# Reshaping a nanobody against VapC43

The nanobody covers a mostly helical surface of VapC43, a putative bacterial ribonuclease, where a patch of leucine and alanine side chains lies among polar and charged ones.

Target sequence: MSFGIDVNILLYASDRSSPWHEKASAFLQRCAAGSEVFCIAWVTAQSYLRMATHGSIFAQPLSADEAAGNVEALLALPHCRALWEDEGFWEVYR

Starting nanobody: QVQLVESGGGLVQVGGSLRLSCVVSGSDFSKYSVGWYRQAPGKRREMVADINSVGFTYYAGSVKGRFTISRDNAKKTSYLQMNNVKPEDTGVYYCRLEEEEDYWGQGTQVTVSS

The two are predicted to dock like this:
Amino acid sequence: MSFGIDVNILLYASDRSSPWHEKASAFLQRCAAGSEVFCIAWVTAQSYLRMATHGSIFAQPLSADEAAGNVEALLALPHCRALWEDEGFWEVYR
Amino acid sequence: QVQLVESGGGLVQVGGSLRLSCVVSGSDFSKYSVGWYRQAPGKRREMVADINSVGFTYYAGSVKGRFTISRDNAKKTSYLQMNNVKPEDTGVYYCRLEEEEDYWGQGTQVTVSS
């Protein structure tokens, strides 16, 4: 059984000033500590990288390297999978 | 009992680099956030960088692009790589482990000379 991570969870976990920061961080920590497979869709990663580095969204935006590093930290987990535009996503809409 | 031991401080020239280490014992290190704070004489202790249990990083604006925090959960160690140091980086650097209670190390002195 697997599930996908919403972009807002990544954004809230990256933004310590957000009122949802602690809940989003705790959720990601449970995902990391658990054994259930979870996924990051390619479009979610792309949206995160654009939004987390944008000054109109964050008071202190992340650099591209910081944002990429946060995604890479999750993808380094053995039970985290990237979903990109191969069979499950793009094939439906081609 | 939880213990945090910082090392790697010392004298460094402006523009130079230094790497600090914080070794943690007595805790399930991988479950908790670890951070670096600093205190210059006559100033309050301020956050420098933090890395949570999933590896997300957070930086003070004054160090973004110059400092990098990392962790090695197998060694129960956090690192702070300090590049392009400035005189205002001088101070005592403390490691913090954010369990249910906060735990602090004894600190390591960093002195940036011109």

Every structure and every shift in binding described here is a prediction, with no measurement behind it. Residues are numbered sequentially along each chain, not by an antibody scheme.

The binder starts out relying mainly on CDR2. Its Phe56 lies against target Ala13, Leu28, Asn70 and Leu74, and its Tyr58 reaches the neighboring surface around target Arg16. Each variant is built on and compared with the template, the best design so far.

## CDR1 and the center of CDR2

The first change is S33D, at a CDR1 serine with no steady target contact. This variant comes out ahead in the prediction and becomes the template. Asp33 makes no steady contact either, but binder Asp50 now rests against target Arg16, while binder Ser53 and Val54 loosen from target Gln29 and Leu28. The benefit is probably indirect, perhaps through electrostatics or a small shift in the loops.

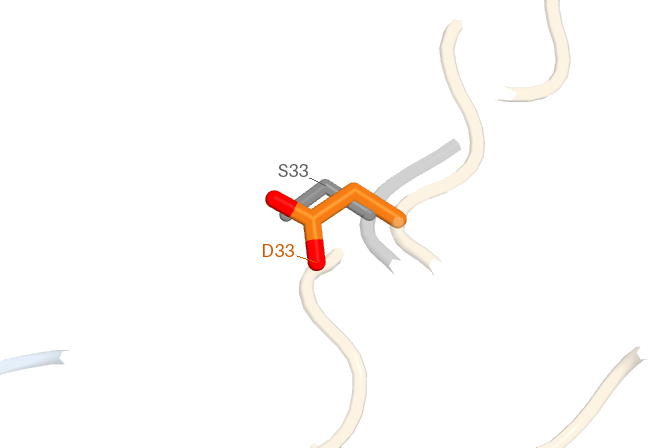
S33D has no target residue near enough to draw; close-ups show the old side chain in gray, the new one in orange and target residues in blue. Here and below, any dashes link polar atoms that lie close in one sampled model; the description keeps to bonds found in a majority of the models.

T57I replaces a CDR2 threonine whose backbone hydrogen-bonds to target Asn70. The prediction puts it far behind the template, and the binder can no longer be placed reliably. Isoleucine has the same backbone groups as threonine, so that bond alone does not explain the loss.

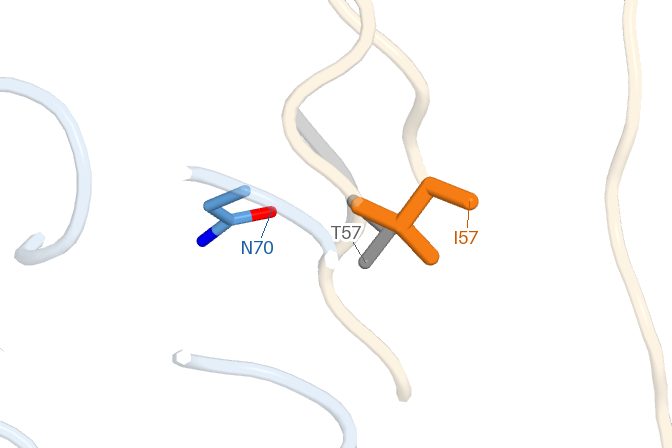
T57I is shown with target Asn70.

F56W+T57S enlarges the ring lying on target Ala13, Leu28, Asn70 and Leu74, and trims the threonine bonded to Asn70. The pair comes out behind. Trp56 additionally reaches target Leu10 and Ser14 and hydrogen-bonds to the Asn70 backbone, and binder Ser53 bonds to target Gln29. However, Ser57 only grazes Asn70, and binder Asp50 and Tyr59 lose their packing against target Arg16 and Glu66. Those losses may outweigh the gains, though neither change is tested alone.

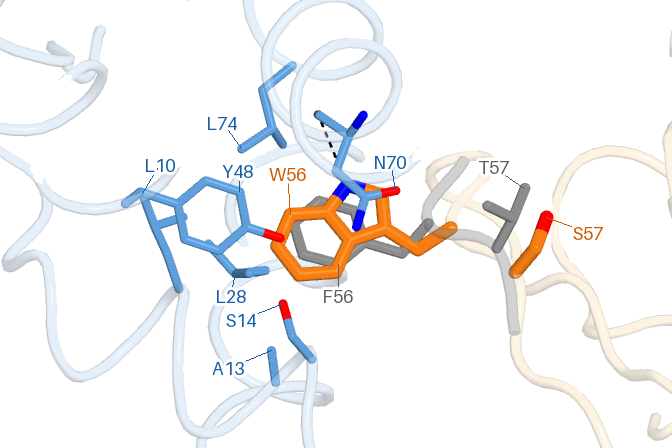
F56W+T57S appears among target residues including Leu10, Ala13, Leu28, Asn70 and Leu74.

## Along CDR2

In D50W+S53Y, aromatic rings replace an aspartate that forms a salt bridge with target Arg16 and a serine that brushes target Gln29. This variant falls far behind in the prediction. It yields no dependable model of the complex; the lost charge pair and the added bulk are both plausible causes.

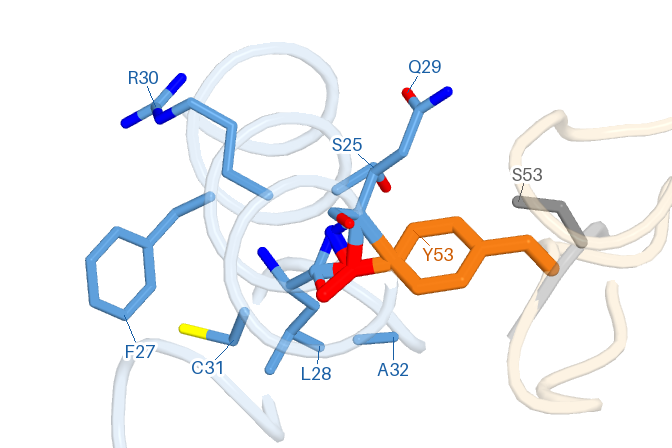
The S53Y change is shown with target residues including Leu28, Gln29 and Ala32.

Y58R+Y59S replaces both tyrosines at the end of CDR2. Tyr58 hydrogen-bonds to the backbone of target Ala13 and lies against Ser14, Arg16 and His21, while Tyr59 leans on target Glu66. The result lands far behind the template. Ser59 hydrogen-bonds to Glu66, Arg58 bonds to target Gln60, and binder Phe56 gains target Leu10. Yet Arg58 gives up most of the tyrosine's contacts and brings a positive charge beside Arg16, a likely source of repulsion.

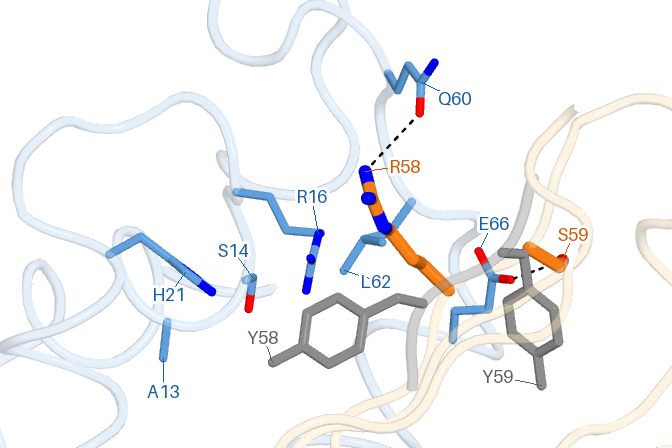
Y58R+Y59S is drawn with target residues including Ala13, Arg16, His21, Gln60 and Glu66.

G55A adds a methyl group to a CDR2 glycine that only skims target Asn70 and Ala73. In the prediction it trails by a wide margin, with no trustworthy binding position. Glycine fits tight spaces and allows backbone angles that other residues resist, and the loop may need either property.

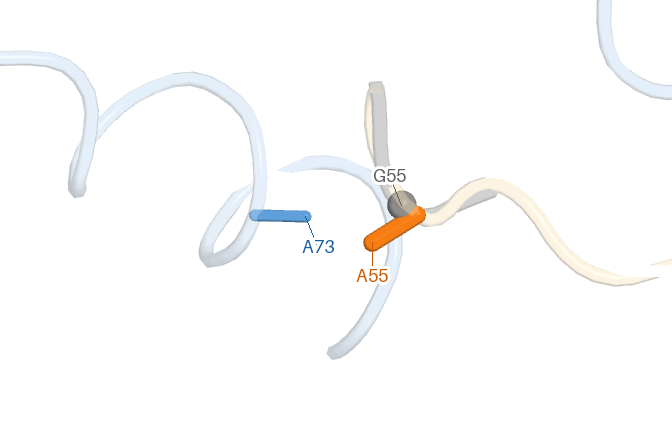
G55A is shown beside target Ala73.

G55F+F56H puts a ring on that same glycine and a smaller, more polar ring where Phe56 meets target Leu28 and Leu74. It comes out far behind, and its placement is uncertain. Losing glycine could be enough, judging by G55A, and histidine is probably a poor partner for leucines.

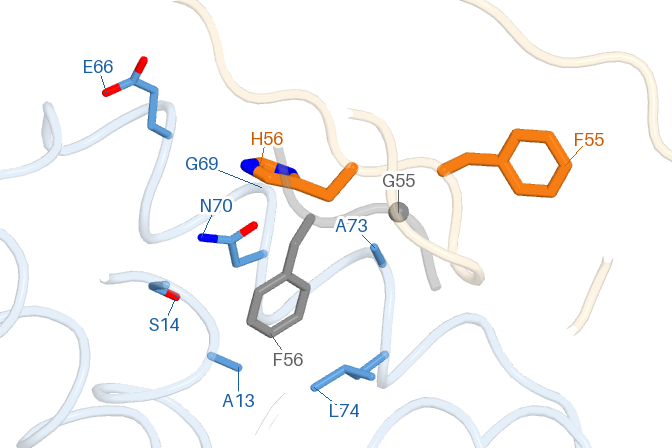
G55F+F56H appears with target residues including Ala13, Asn70, Ala73 and Leu74.

## The rim of the interface and CDR3

D33A+S53T removes the CDR1 aspartate, which has no steady target contact, and adds a methyl to the serine at the edge of target Gln29. The prediction leaves this variant far behind. Ala33 stays off the target, while binder Thr53 and Val54 settle against Gln29 and Leu28, much as that part of the loop does in the starting design. The contacts do not explain the drop, although losing Asp33 is a reasonable suspect.

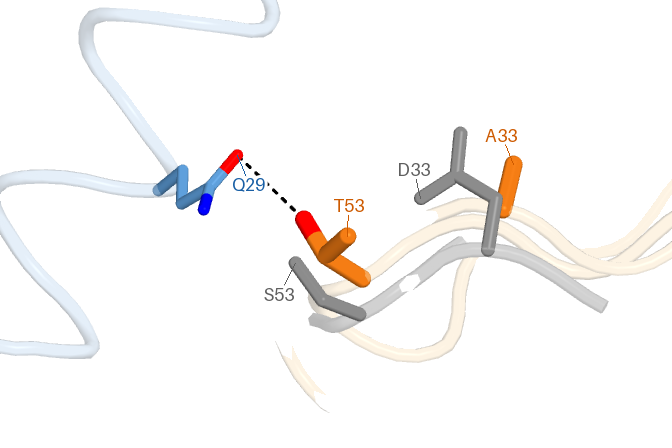
D33A+S53T is shown with target Gln29.

E98S takes the charge from a CDR3 glutamate that has no lasting contact with the target. It finishes far behind the template, without a reliable bound arrangement. Contacts offer no explanation; Glu98 might support the loops or contribute attraction at a distance.

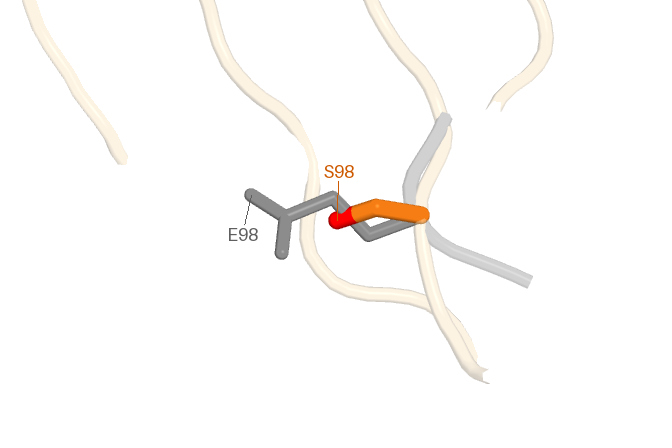
E98S is laid onto the earlier design's pose, with no target residue close enough to draw.

N52D+D102P alters a CDR2 asparagine and a CDR3 aspartate, neither in steady contact with the target. This pair moves ahead in the prediction, and both changes join Asp33 in the template. The new residues also lack steady contacts, so the cause is unclear. Relocating a negative charge may help, or proline may stiffen CDR3, but their effects cannot be separated.

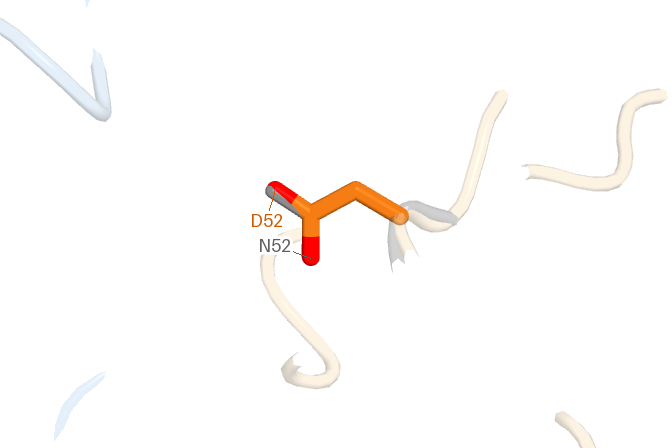
The N52D change is shown, with no target residue within drawing range.

## The hydrophobic patch

F56L swaps the ring on target Ala13, Leu28, Asn70 and Leu74 for a smaller, branched hydrocarbon. The variant comes out far behind in the prediction and has no convincing fit. Hydrophobicity alone seems insufficient here, perhaps because leucine cannot cover the patch as a flat ring does.

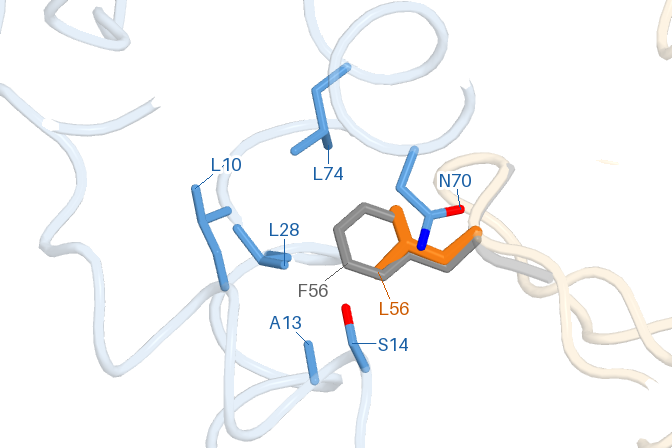
F56L is drawn with target Leu10, Ala13, Ser14, Leu28, Asn70 and Leu74.

F56I offers the same patch a side chain that branches closer to the backbone. It too drops far behind, leaving the binding position unresolved. Together with the leucine, histidine and tryptophan variants, this suggests a preference for phenylalanine's particular size and nonpolar face.

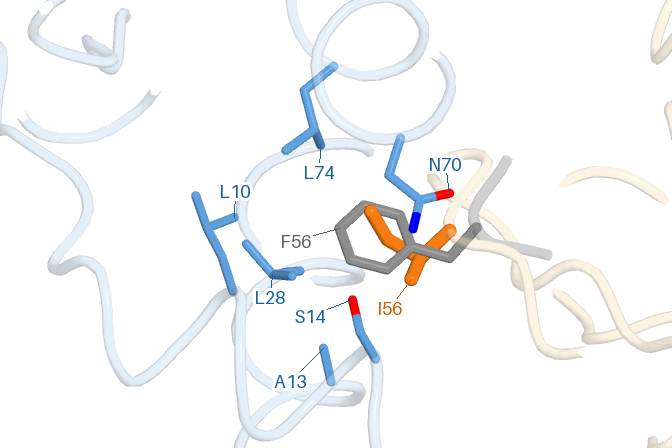
F56I is drawn with target Leu10, Ala13, Ser14, Leu28, Asn70 and Leu74.

## The polar flanks

Y59R puts a positive side chain in place of the tyrosine resting on target Glu66. The prediction places it ahead, and it becomes the template. Arg59 forms a salt bridge with Glu66, while the binder's framework Lys64 loses its own bridge to that glutamate and a hydrogen bond to the backbone of target Gln60. The exchange apparently pays off, plausibly because arginine's guanidinium group pairs well with a carboxylate.

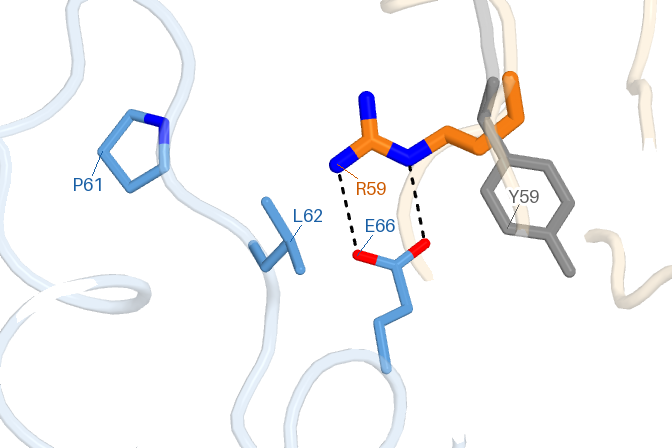
Y59R is shown with target Pro61, Leu62 and Glu66.

D50N+S53L neutralizes the aspartate paired with target Arg16 and places a hydrophobic residue where serine lightly meets target Gln29. This variant ends up far behind, with no dependable placement. Asparagine is close to aspartate in shape but cannot form a salt bridge, so the charge may matter, although Leu53 could also be responsible.

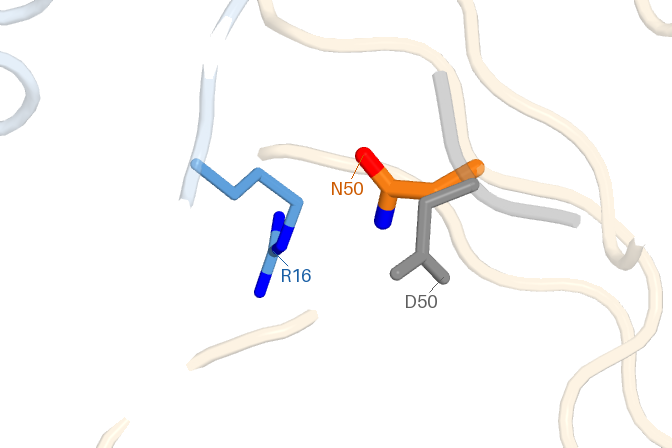
The D50N change appears beside target Arg16.

Y58E substitutes an acid for the tyrosine that bonds to the target's Ala13 backbone and covers Ser14, Arg16 and His21. In the prediction it falls far behind, and the complex becomes uncertain. Since variants with either charge at position 58 do poorly, the ring and its hydroxyl probably matter more than matching the charge of Arg16.

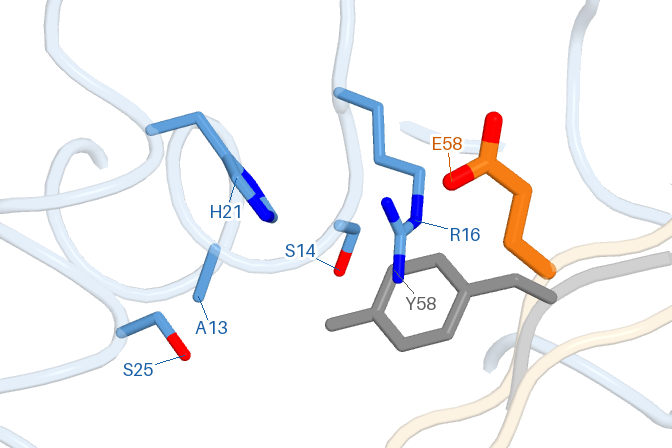
Y58E is shown with target Ala13, Ser14, Arg16, His21 and Ser25.

S53Y+T57I enlarges the serine near target Gln29 and replaces the threonine whose backbone bonds to target Asn70. The pair comes out far behind. Tyr53 lies against Gln29 and hydrogen-bonds to its backbone, and Ile57 keeps the Asn70 bond, so these contacts do not account for the result. T57I fares poorly alone on an earlier template, hinting that threonine's side chain helps shape the loop.

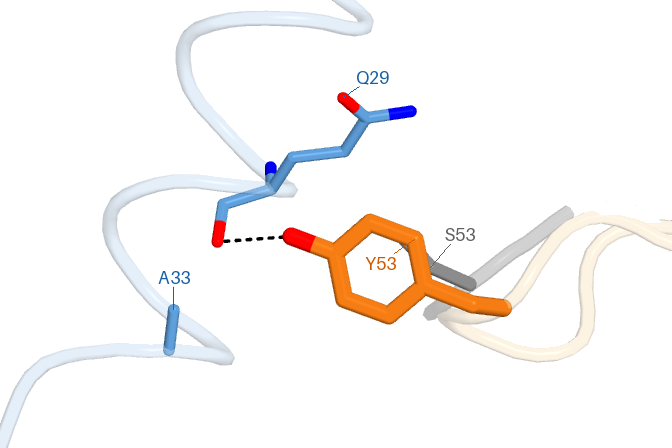
The S53Y change is drawn with the target's Gln29 and Ala33.

## The whole interface

The best design carries S33D+N52D+Y59R+D102P and comes out far ahead of the starting nanobody in the prediction.

Final sequence: QVQLVESGGGLVQVGGSLRLSCVVSGSDFSKYDVGWYRQAPGKRREMVADIDSVGFTYRAGSVKGRFTISRDNAKKTSYLQMNNVKPEDTGVYYCRLEEEEPYWGQGTQVTVSS

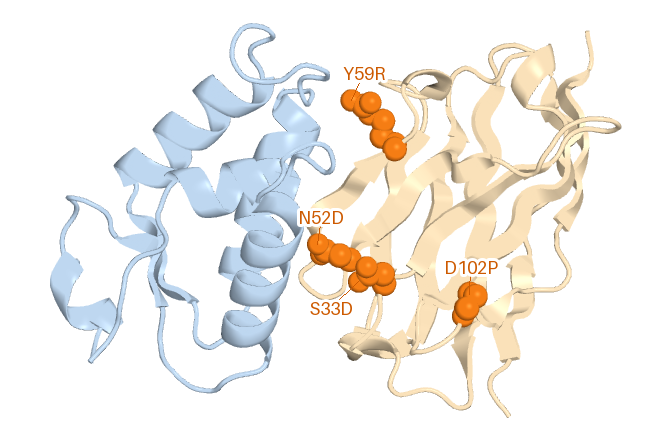
The final complex shows the target in pale blue and the binder in pale orange, with side chains that differ from the start as orange spheres.

The predictions favor an interface carried by CDR2: phenylalanine at 56 on the hydrophobic patch, tyrosine at 58 against target Ala13 and His21, and threonine at 57 with its backbone bonded to target Asn70. Complementary charges flank this center, with binder Asp50 meeting target Arg16 and binder Arg59 meeting target Glu66. At the edges, binder Val54 rests on target Gln29 and Ala32, and binder Lys64 bonds to the backbone of target Pro61.

Among binder residues with little or no direct contact, the predictions favor keeping Gly55, Asp33 and Glu98, along with Asp52 and Pro102 as a pair. They argue against aliphatic side chains at 56, charges at 58, isoleucine at 57 and added bulk at 55. Variants that enlarge Ser53 or remove Asp50 also trail, though always alongside another change. Extra contacts alone do not ensure better predicted binding on this surface, which appears to reward well-fitted rings, an undisturbed loop and well-placed charges.